The target is a BMC domain-containing protein from Vallitalea.

Target sequence: MDYALGMVEFKNIAMGITVTDLMVKAANVSIVKSLIACPGKYMVIIRGKLSAVNAAIDKSKEYEELVTDYFILGNPHESIFNSFDGKYEINKDEAMGIIETSNVPCLIEAADIIAKTARCYILKIKMARELGGKALVLFAGEVAAVEASSKAAIRYVTEKDKLISHSIIASPDPMIWDAIIK

Starting binder: NKKKVYTLSDLLTIAVVDLYRNGVSFTIEQRDEFFPVYLKLFEEHGDDEEATRKAFAEYLEEYKKEEEKN

All structures and outcomes described here were computed from models of the interface, not measured.

## Variant 1: S9W+V16Q

The starting binder served as the first template, the design to be changed and compared against. S9W+V16Q altered its first helix, where Ser9 hydrogen-bonded to target Lys151 and Val16 rested on target Thr117. With both changes present, the predicted hold on the target loosened greatly. No reliable pose emerged. Either tryptophan's bulk or glutamine's polarity could have unseated the helix.

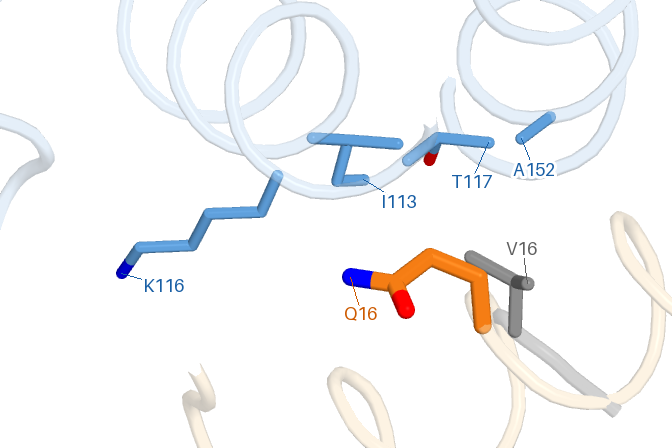
V16Q beside target Ile113, Lys116, Thr117 and Ala152, with the old side chain gray, the new one orange and target residues blue. Here and below, any dashes link polar atoms that lie close in one sampled model; the description keeps to bonds found in a majority of the models.

## Variant 2: E29Q

E29Q neutralized Glu29 in the binder's second helix, which formed a salt bridge with target Arg119. Carrying it, the binder was predicted to bind about as well as the template, which was retained. Gln29 found no lasting partner, suggesting that the bridge contributed little.

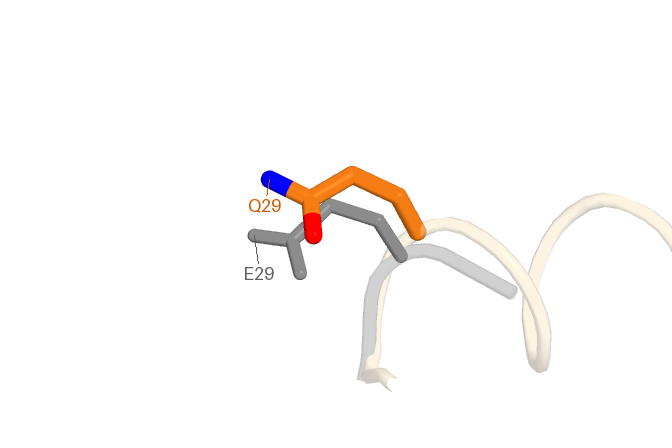
E29Q, with the old binder laid onto the new pose and no target residue near enough to draw.

## Variant 3: T13A

T13A trimmed Thr13, which lay in the binder's first helix against target Lys151, Ala152 and Arg155. This variant was predicted to associate more readily and became the template. Ala13 still touched Lys151 and Ala152, though not Arg155. Alanine favors a helix more than threonine does, and its small methyl group may have fitted more easily against the target helix.

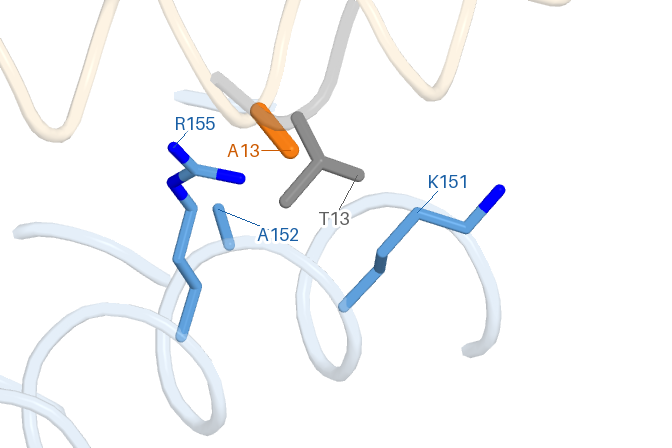
T13A beside target Lys151, Ala152 and Arg155.

## Variant 4: V17K

One turn along, V17K put a charge where binder Val17 nestled among target Ala152, Arg155 and Tyr156. In the models, it appeared to compromise binding severely. Lys17 gained a salt bridge to target Glu159 and kept the other contacts except Ala152. The ion pair probably could not repay the loss of a compact hydrophobic fit.

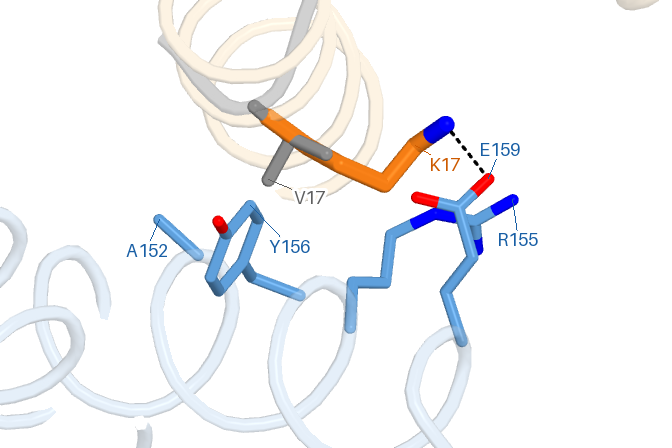
V17K among target Ala152, Arg155, Tyr156 and Glu159.

## Variant 5: V16T+T27Y

V16T+T27Y replaced binder Val16, which sat against target Ile113 and Thr117, and loop residue Thr27, which grazed target Asn75. Under these changes, predicted affinity fell steeply. Thr16 only brushed its partners, Tyr27 made no steady contact, and binder Phe26 lost its backbone hydrogen bond to target Lys116. A hydroxyl may suit the surface around Ile113 poorly, though the tyrosine could equally have disturbed the loop.

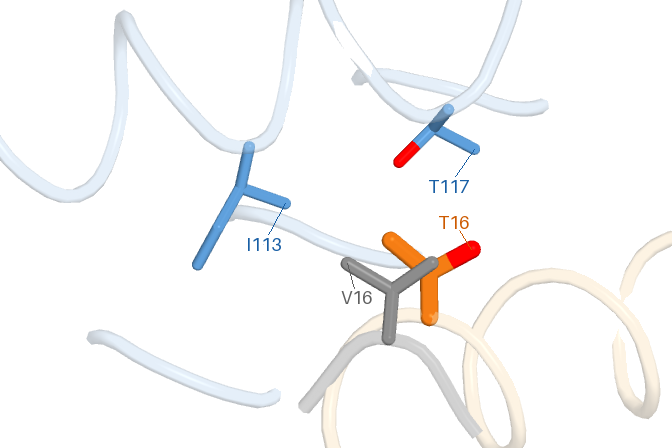
V16T facing target Ile113 and Thr117.

## Variant 6: Y20H+S25Y

Y20H+S25Y changed both the first helix and the following loop. Binder Tyr20 lay against target Asp112, Ile113 and Tyr156 and hydrogen-bonded to Asp112, while binder Ser25 bonded to the backbone of target Asn75. With the pair in place, the predicted hold tightened, and both were carried forward.

His20 hydrogen-bonded to target Glu109 and Tyr156 while still touching Ile113. Tyr25 spread over target Leu50, Ile72 and Gly74, and its backbone bonded to Asn75. Covering that hydrophobic patch plausibly helped, as might the smaller polar ring at position 20, but neither change was tested alone.

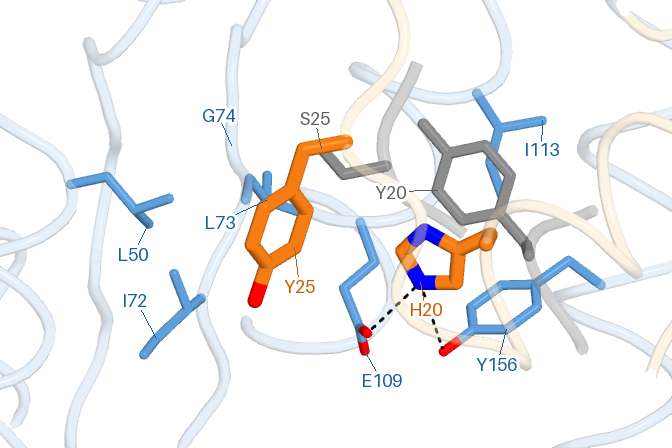
Y20H+S25Y with target Leu50, Ile72, Leu73, Gly74, Glu109, Ile113 and Tyr156.

## Variant 7: I28R+E49S

I28R+E49S altered the binder's second and third helices. Ile28 contacted target Lys116, Ala118 and Arg119, and Glu49 paired with target Arg155. Carrying both changes, the binder was predicted to bind far worse than the template and could not be placed confidently. Adding a positive charge and removing a negative one, each beside basic target residues, could both have been costly.

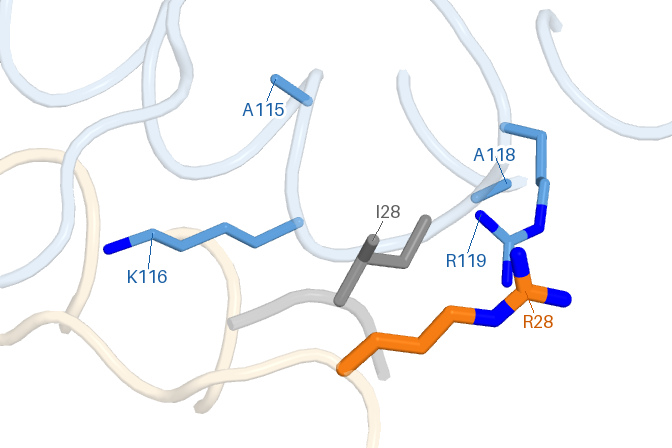
I28R laid onto the template's pose, near target Ala115, Lys116, Ala118 and Arg119.

## Variant 8: R21L

R21L replaced Arg21 in the binder's first helix, a salt-bridge partner of target Glu159. The variant was predicted to associate more readily and became the new template. Leu21 settled against target Tyr156 and Glu159. Binder Val16 gained contact with target Ile113 and Lys116, while binder Ser9, Leu12 and Ala13 gave up contacts earlier in the helix. Nonpolar packing beside the tyrosine ring was apparently worth more than the salt bridge.

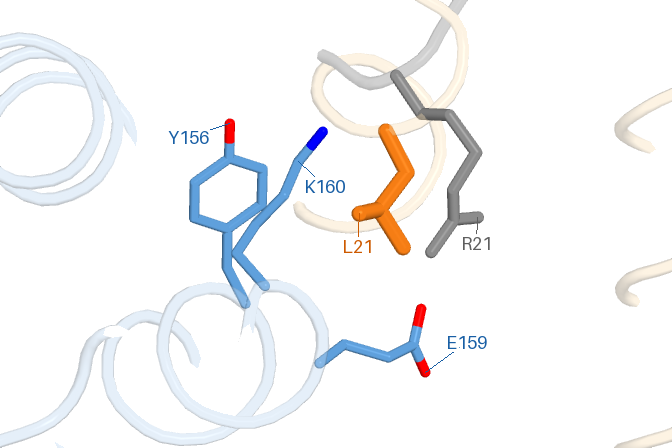
R21L beside target Tyr156, Glu159 and Lys160.

## Variant 9: V17A+Y25P

V17A+Y25P shrank two binder side chains. Val17 touched target Ala152, Arg155 and Tyr156, while Tyr25 covered target Leu50, Ile72, Leu73 and Gly74 and hydrogen-bonded to the Ile72 backbone. The pair appeared to compromise modelled binding. Ala17 no longer reached Ala152, and Pro25 kept only Gly74. Lost packing at either site probably outweighed the contacts gained elsewhere, including a salt bridge from binder Asp18 to target Arg155.

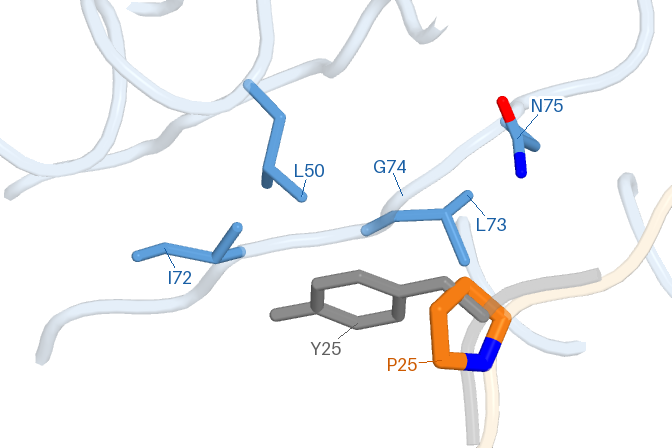
Y25P with target Leu50, Ile72, Leu73, Gly74 and Asn75.

## Variant 10: R31M

R31M removed the charged tip of Arg31, which reached from the binder's second helix to hydrogen-bond with the backbone of target Lys116. Under this change, computed affinity dropped sharply. Met31 made no stable contact, the pose shifted, and binder Tyr25 lost its bond to target Ile72. Methionine's side chain cannot donate a hydrogen bond, so an anchor that set the binder's orientation may have gone.

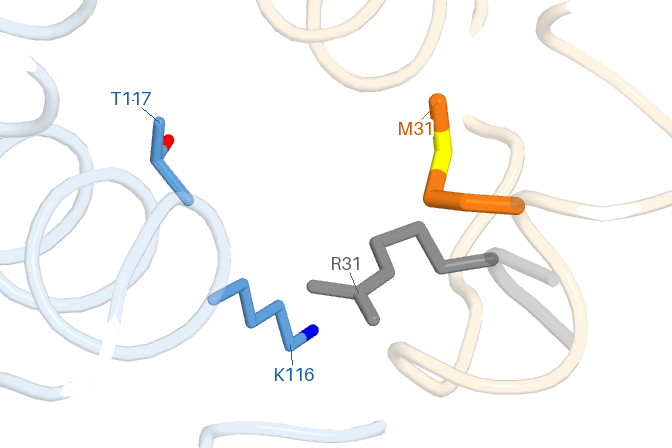
R31M near target Lys116 and Thr117.

## Variant 11: L21F+R31E

L21F+R31E enlarged binder Leu21, which leaned on target Tyr156 and Glu159, and reversed the charge of binder Arg31, the donor to the target Lys116 backbone. With both present, the predicted hold weakened drastically, leaving no dependable pose. Glutamate cannot replace arginine as a donor, which may be explanation enough, so the effect of phenylalanine remained unknown.

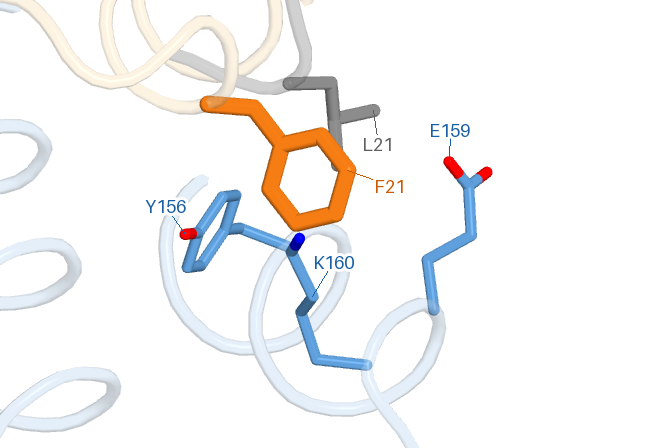
L21F laid onto the template's pose, beside target Tyr156, Glu159 and Lys160.

## Variant 12: T27L

T27L replaced Thr27 in the binder's loop, by now resting on target Asn75. Carrying it, the binder was expected to bind worse than the template. Leu27 still touched Asn75, but binder Val16 and His20 lost their packing against target Lys116 and Asp112, respectively. Other contacts formed, so the cause was unclear, although a small polar residue may be the better neighbor for asparagine.

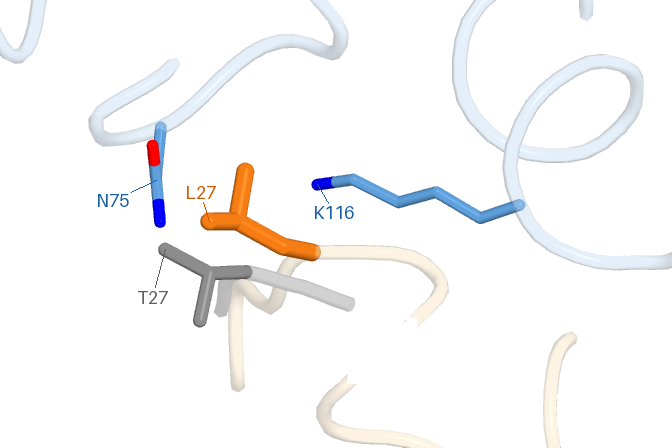
T27L near target Asn75 and Lys116.

## Variant 13: H20T

H20T removed the ring of binder His20, which now sat among target Glu109, Asp112, Ile113 and Tyr156 and hydrogen-bonded to Asp112. The variant was predicted to associate far less readily than the template. Its position on the target was uncertain. Threonine can form hydrogen bonds, but was probably too short to span this site between two target helices.

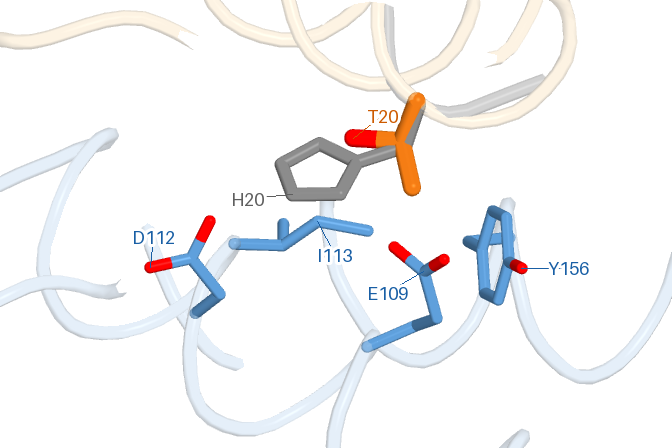
H20T laid onto the template's pose, among target Glu109, Asp112, Ile113 and Tyr156.

## Variant 14: R31Q

R31Q substituted a neutral amide for binder Arg31, the partner of the target Lys116 backbone. In the calculations, it appeared to damage binding badly. Yet Gln31 bonded to the backbones of both Lys116 and Thr117 on the target, while binder His20 lost its bond to target Asp112. A hydrogen bond from position 31 was seemingly not enough. Arginine's reach or charge may have mattered, since a positive group suits the exposed carbonyls at the end of a helix.

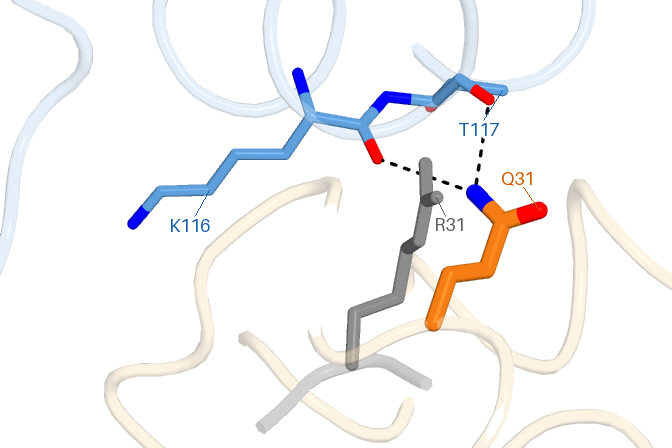
R31Q beside target Lys116 and Thr117.

## Variant 15: H20F

H20F put a nonpolar ring in place of binder His20, which touched target Glu109, Ile113 and Tyr156 and bonded to target Asp112. Under this change, predicted affinity went far down, and no convincing pose was found. Tyrosine and histidine had both been accommodated here, unlike threonine, so the site seemed to require a ring and a hydrogen-bonding group together.

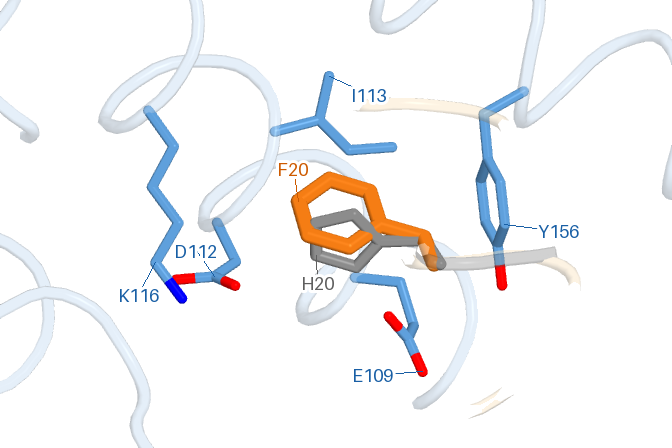
H20F laid onto the template's pose, with target Glu109, Asp112, Ile113, Lys116 and Tyr156.

## Variant 16: Y25D

Y25D placed a short acid where binder Tyr25 covered target Leu50 and the strand from Ile72 to Gly74. With it present, the modelled hold loosened. Asp25 touched only Gly74, hydrogen-bonding to its backbone. That bond probably could not make up for uncovering the hydrophobic patch.

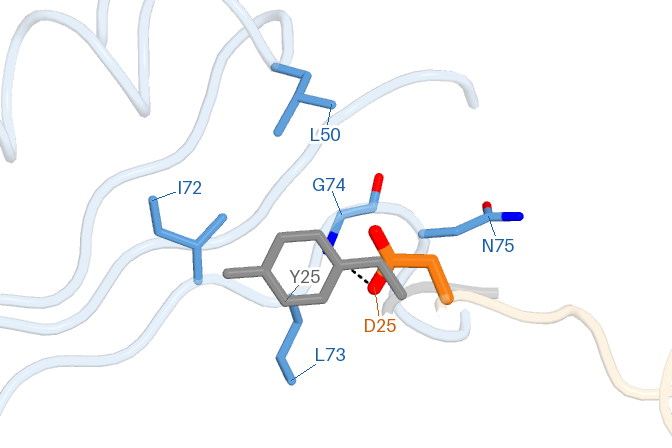
Y25D with target Leu50, Ile72, Leu73, Gly74 and Asn75.

## Variant 17: R53E

R53E reversed the charge of Arg53 in the binder's third helix, which lay near the like charge of target Arg155 and formed a salt bridge with target Glu159. Carrying it, the binder was predicted to bind far worse than the template. No trustworthy pose resulted. Repulsion from Glu159, and perhaps from binder Glu49, may have outweighed any attraction to Arg155.

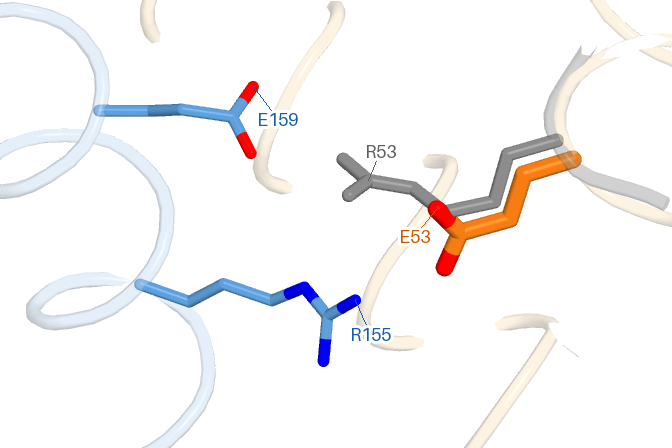
R53E laid onto the template's pose, near target Arg155 and Glu159.

## The final design

The best design was variant 8, which combined T13A+Y20H+R21L+S25Y. Its interface was modelled with confidence, and it was predicted to bind far better than the starting binder.

Final binder: NKKKVYTLSDLLAIAVVDLHLNGVYFTIEQRDEFFPVYLKLFEEHGDDEEATRKAFAEYLEEYKKEEEKN

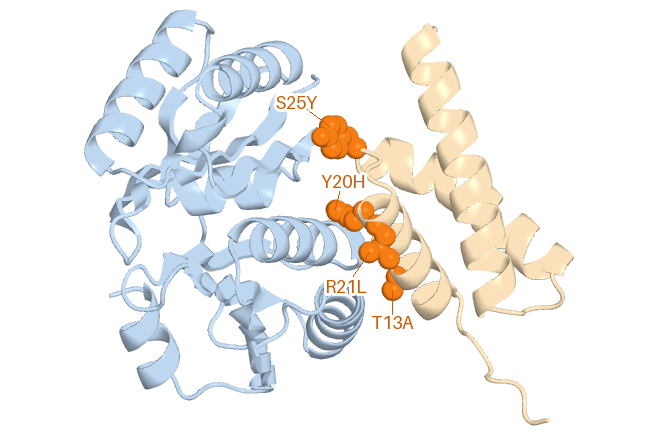
The final complex, with the target pale blue, the binder pale orange and the side chains of T13A+Y20H+R21L+S25Y as orange spheres.

## What the target favored

Along the binder's first helix, the predictions favored compact nonpolar side chains: alanine at 13, valine at 16 and 17, and leucine at 21. Position 20 did best with a ring able to hydrogen-bond near target Glu109 and Asp112. In the loop, the models preferred tyrosine at 25, covering target Leu50 and the adjacent strand, and threonine over leucine at 27.

Around this core, the predictions favored keeping binder Arg31 against the target Lys116 backbone and binder Arg53 opposite target Glu159, whereas the charge of binder Glu29 seemed dispensable. Support for binder Val16, Ile28 and Glu49 came only from paired changes. The substitutions to avoid, on these predictions, were lysine at 17, a short or purely nonpolar residue at 20, a small one at 25, an acid at 53, and any of the tested replacements for Arg31, even the one that kept its hydrogen bond.